User: My target is the thiamine biosynthesis protein ThiS from Bacteroidota: MMMIVFLNNQLINILEGSTIPVLLKTAGIEDIQGTAVAVNNIVISREVRESHVLNDQDKVLVIRAAKGG

The starting nanobody is: QVQLVESGGGLVQAGGSLRLSCAASGSIDILNAIGWYRQAPGKQRELVAAIIGDDRLYYADSVKGRFTISRDNAKNTVYLQMNSLKPGDTAVYYCNLNPLLYGENINYWGQGTQVTVSS

A model of the two together, with the target as the first chain:
Amino acid sequence: MMMIVFLNNQLINILEGSTIPVLLKTAGIEDIQGTAVAVNNIVISREVRESHVLNDQDKVLVIRAAKGG
Amino acid sequence: QVQLVESGGGLVQAGGSLRLSCAASGSIDILNAIGWYRQAPGKQRELVAAIIGDDRLYYADSVKGRFTISRDNAKNTVYLQMNSLKPGDTAVYYCNLNPLLYGENINYWGQGTQVTVSS
């Protein structure tokens, strides 16, 4: 079964029961030090992030440290 | 690889209608999410409408009841019927394909088609 989430305002179709790490990998986003993640406007700490199961239509905001360029 | 080409944009008076087309070429999984996004000058790109998998539809609140997304699988084309257009709908409209494949880091975007709604 599939569900949708919104990652930085972009719709992502992903497997139901996916966690934040699975979402980030699917989107090609490295979860490096300095990455902040919020789900439905609630910041998810790095420790909880690894096991946080996403729900359909969750709004995920990922803020990366500006170190890619 | 997939190429997306949008067409159907133009100038229209408020209250009018346009139909946008997004023709996809190459190999695509029809279970992918296909969506229309728009970007007005100085604003972030926003999701307008999407088809997810076989039959799930999504619409932004700002367009519900006015826009209809559909597709023709035989033609590998996605449509956005835009009715009751408002000046606030003025933007470049982009088609996007978000594949389902685990580990695939690919977003396919078209070049965009301009929609201008005059008051």

How does it sit?

Advisor: It lies mainly against the target's strands. Numbering each chain sequentially, the binder's framework residues Y37 and L47 and CDR2 residues I52, R56 and Y58 cover target I4, F6, Q10, L11 and N13. Binder R56 also pairs with target D56, while CDR3 reaches target Q10, L11, N13, V22 and G28. All structures and binding outcomes here are computed, not measured.

User: In the first trial, binder E104 in CDR3 only grazes target T26. Is E104->R a help, a hindrance or neither?

Advisor: A predicted help, and it becomes the running best. R104 forms a salt bridge with target E30, so reversing the charge probably suits this acidic neighbour.

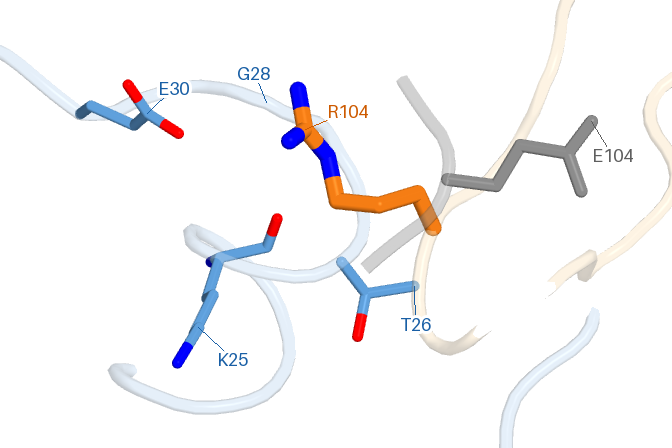
E104->R near target T26 and E30, with the old side chain gray, the new one orange and target residues blue. These views use one predicted model apiece and draw its polar contacts as dashes; only those that persist from model to model count as bonds in the text.

User: Binder N107 in CDR3 hydrogen-bonds to target Q10. Should I worry about N107->D?

Advisor: Yes, binding is predicted to worsen, so N107 stays. Aspartate keeps that bond, but binder L31 and I52 lose contact with target N13. The added charge may shift the pose.

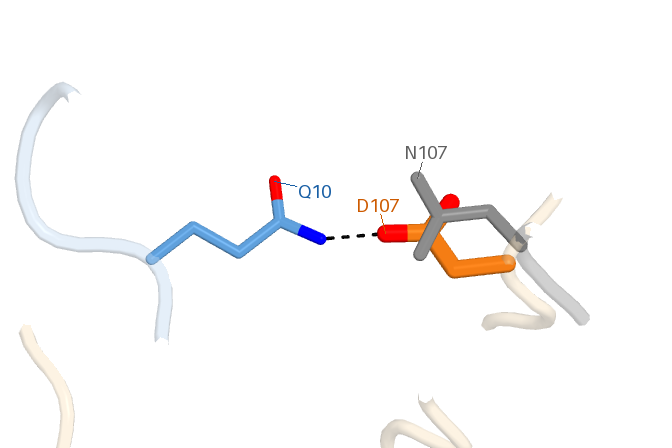
N107->D beside target Q10.

User: Binder R56 rests against target I4 and forms a salt bridge with target D56. Does the R56->V variant hold on more tightly?

Advisor: Seemingly not; its predicted grip loosens greatly. No reliable pose emerges, plausibly because short, neutral valine cannot replace the salt bridge.

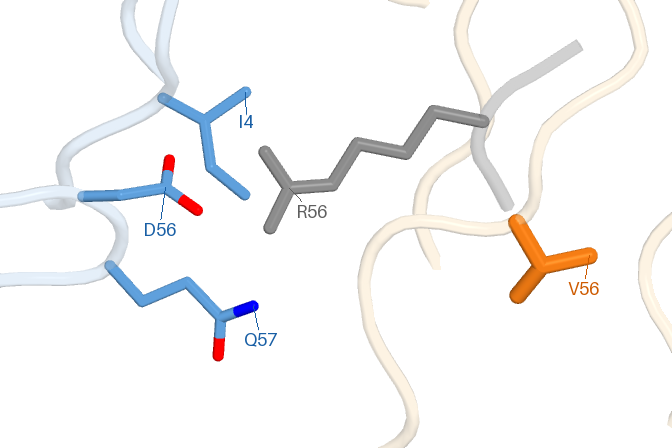
R56->V near target I4, D56 and Q57.

User: Binder R104 pairs with target E30. Does R104->N improve binding?

Advisor: No, predicted binding is worse, so R104 stays. Asparagine merely brushes target K25, T26 and G28, and losing the charge pair is the likely cost.

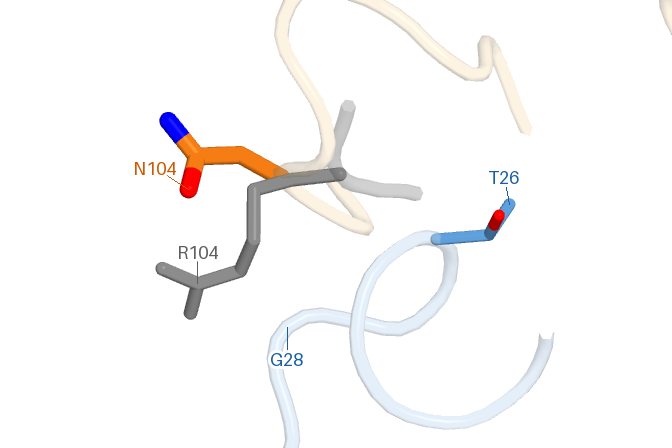
R104->N near target T26 and G28, with the old binder laid onto the new pose.

User: Binder N32 in CDR1 hardly reaches target N13. Should N32->D bind worse than the running best?

Advisor: No, it is predicted to bind about the same, and is not carried forward. Aspartate also just grazes N13, perhaps too lightly for its charge to matter.

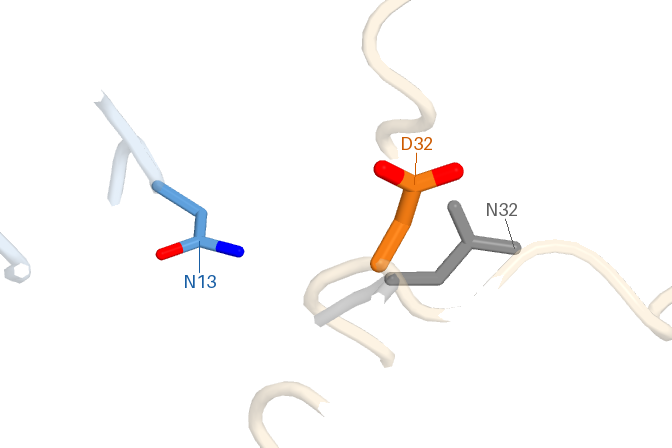
N32->D beside target N13.

User: Evaluate R56->H, which replaces the binder arginine touching target I4 and D56.

Advisor: It is predicted to fall far below the running best, with no dependable pose. Histidine is shorter and mostly uncharged, so it probably cannot sustain the salt bridge.

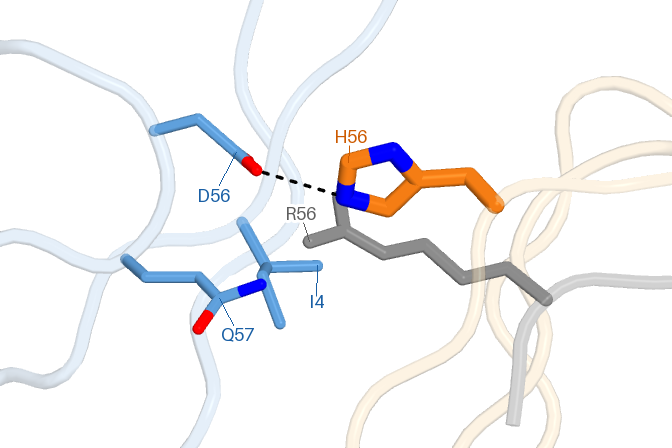
R56->H near target I4, D56 and Q57.

User: Binder I52 in CDR2 nestles against target I4, L11 and N13. What is your verdict on I52->M?

Advisor: A predicted hindrance. Methionine keeps I4 and N13 but loses L11. Binder R56 also leaves target I4, and binder L31 loses its backbone bond to target N13, although binder N105 gains contact with target A27. The longer, flexible chain may fit this patch less neatly.

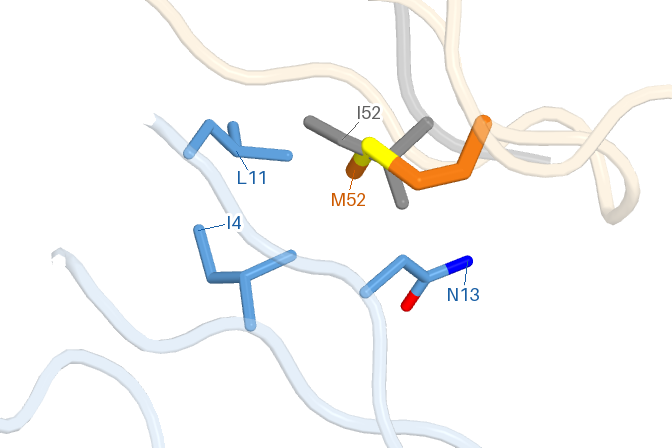
I52->M among target I4, L11 and N13.

User: I'm wondering about R56->M, again at the binder's contact with target I4 and D56. Should I be concerned?

Advisor: Yes, binding is predicted to worsen sharply, and the pose is uncertain. Methionine is long but neutral, which suggests that hydrophobic reach cannot substitute for arginine's charged tip.

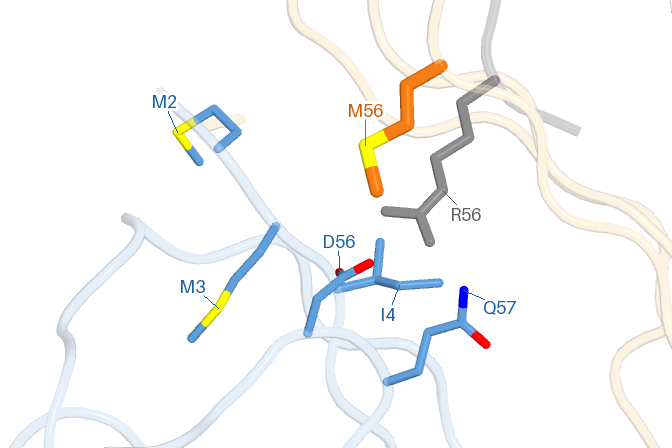
R56->M near target M2, I4, D56 and Q57.

User: Binder I52 still touches target I4, L11 and N13. Does I52->T tighten the hold?

Advisor: Seemingly not; the modelled grip stays similar, and I52 remains. Threonine keeps only I4, and binder L31, L47 and R56 lose contacts. These losses may be offset by binder A33 meeting target L11, and binder A33 and N98 hydrogen-bonding to target N13.

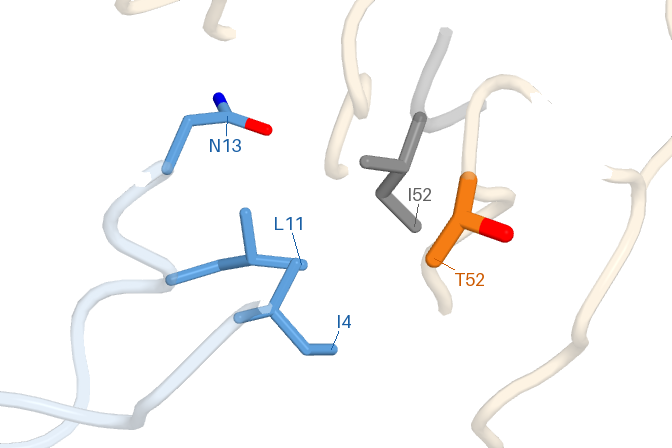
I52->T among target I4, L11 and N13.

User: Does R56->S improve binding, in place of the binder arginine that meets target I4 and D56?

Advisor: No, it makes predicted binding far worse, without a trustworthy pose. Serine is presumably too small to cover I4, and has no charge to offer D56. R56 stays.

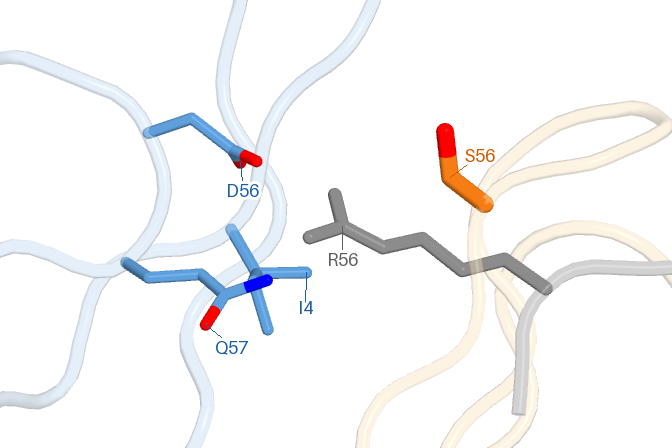
R56->S near target I4, D56 and Q57.

User: Binder N96 in CDR3 lightly brushes target Q10. Should N96->V bind worse than the running best?

Advisor: Yes, far worse in the prediction, and no clear placement results. That light contact does not explain the drop, though asparagine may support the loop's shape or suit the polar surroundings.

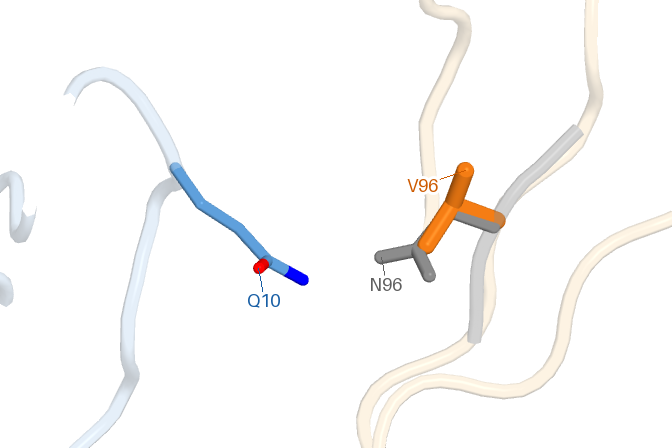
N96->V near target Q10, with the variant laid onto the earlier design's pose.

User: In the running best, binder N105 in CDR3 shares a backbone-to-backbone hydrogen bond with target T26. How does N105->D compare?

Advisor: It is expected to underperform. Aspartate makes no lasting target contact, and binder L31 loses its bond to target N13. A negative charge may be unwelcome by the end of this target helix.

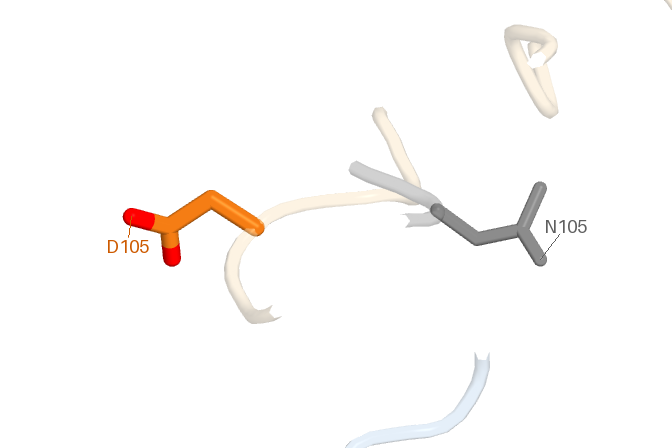
N105->D, with the old binder laid onto the new pose and no target residue close enough to draw.

User: Binder N98 in CDR3 only skims target Q10, L11 and I12 in the running best. Does N98->K help, hinder or do neither?

Advisor: It is predicted to hinder greatly, leaving no convincing pose. A long, charged lysine is probably hard to accommodate so close to the target's strand.

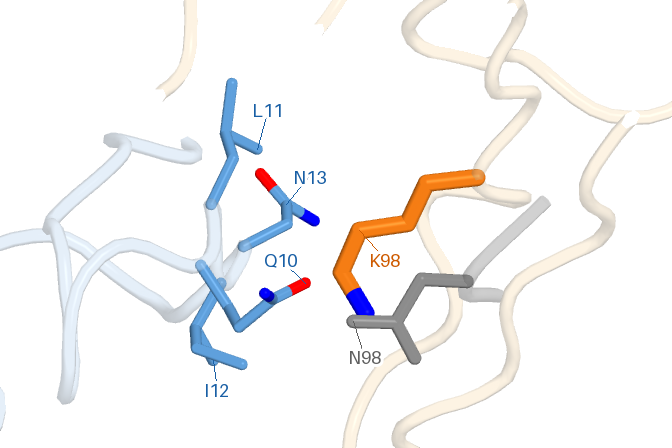
N98->K beside target Q10, L11, I12 and N13.

User: Binder N105 still has its backbone bond to target T26. Should I worry about N105->L?

Advisor: No, it is predicted to enhance binding, and joins R104 in the running best. Leucine keeps the backbone bond and settles against target I12 and T26. This nonpolar packing likely outweighs the lost bond between binder L31 and target N13.

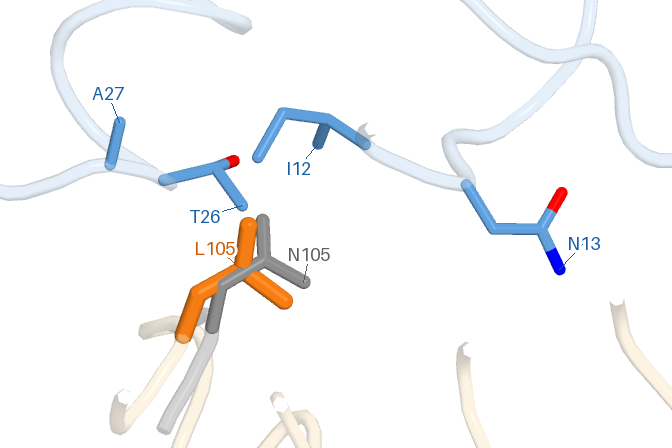
N105->L near target I12, N13, T26 and A27.

User: Binder I52 sits against target I4, L11 and N13. Does the I52->L variant hold on more tightly?

Advisor: Seemingly not; its computed grip is far looser. Leucine keeps only I4, which binder R56 stops touching. Since threonine is tolerated while methionine and leucine are not, branching next to the backbone may matter more than hydrophobicity alone.

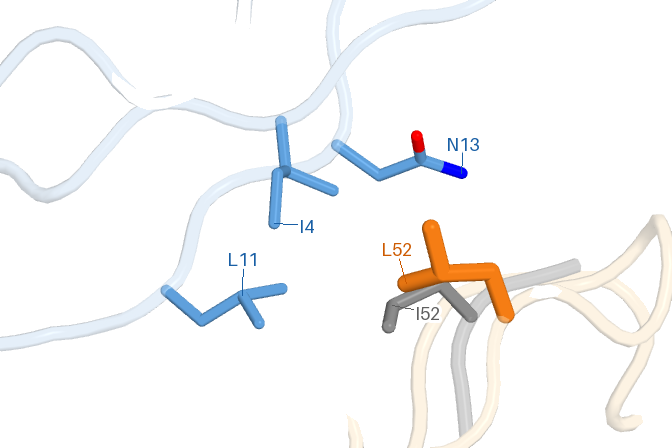
I52->L among target I4, L11 and N13.

User: Binder P99 in CDR3 has no consistent target contact. Does P99->F improve binding?

Advisor: Yes, according to the prediction, and the swap is carried forward. Phenylalanine has no stable target contact either, so contacts do not explain the gain. Replacing proline might let the loop settle differently.

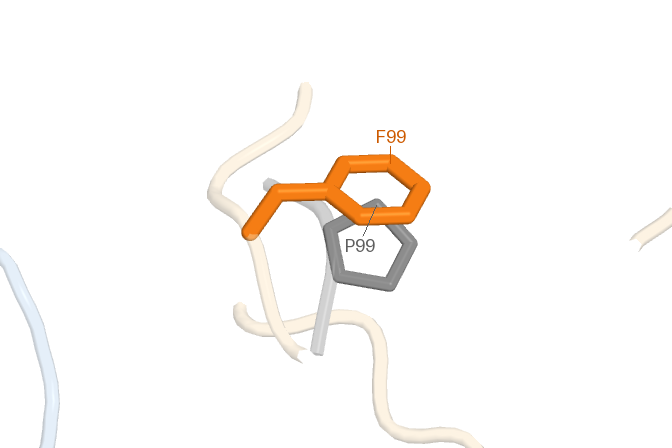
P99->F, with no target residue close enough to draw.

User: Binder L105 lies against target I12 and T26, with a backbone bond to the latter. Should L105->F bind worse than the running best?

Advisor: Yes, it is predicted to be worse, so L105 stays. Phenylalanine keeps those contacts and adds target I14 and A27, while binder N32 engages target N13. However, binder N96 and N98 lose the hydrogen bonds they now make to target Q10 and the L11 backbone. The larger ring may push CDR3 out of line with the strand.

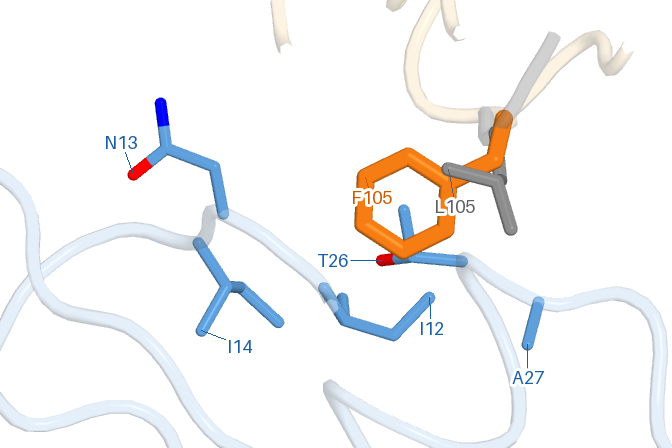
L105->F among target I12, I14, T26 and A27.

User: Which design is best overall?

Advisor: The one combining E104->R, N105->L and P99->F: QVQLVESGGGLVQAGGSLRLSCAASGSIDILNAIGWYRQAPGKQRELVAAIIGDDRLYYADSVKGRFTISRDNAKNTVYLQMNSLKPGDTAVYYCNLNFLLYGRLINYWGQGTQVTVSS

It is predicted to bind far better than the start, with moderate confidence in the modelled interface.

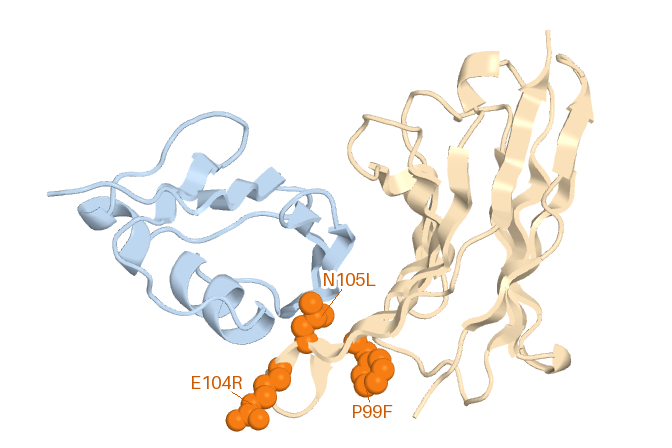
The whole final complex, with the target pale blue, the binder pale orange and side chains that differ from the start as orange spheres.

User: What does this target want from a binder?

Advisor: The predictions favor covering the hydrophobic strand residues I4, F6 and L11 of the target with binder L47, I52 and Y58. Binder position 52 does best with a beta-branched residue, isoleucine or threonine. Next to that patch, they strongly favor arginine at binder 56, which both touches target I4 and pairs with target D56.

Binder Y37, N96, N98 and N107 supply hydrogen bonds to target Q10 and the L11 backbone, and each asparagine beats the one replacement tried. At binder 105, leucine is favored against target I12 and T26. Binder R104 and F99 are favored too, although the salt bridge to target E30 is not among the final design's contacts and the benefit of F99 is unexplained.

The predictions argue against replacing binder R56, and against leucine or methionine at 52, valine at 96, lysine at 98, aspartate at 105 or 107, and phenylalanine at 105, where extra packing appears to cost hydrogen bonds along the strand.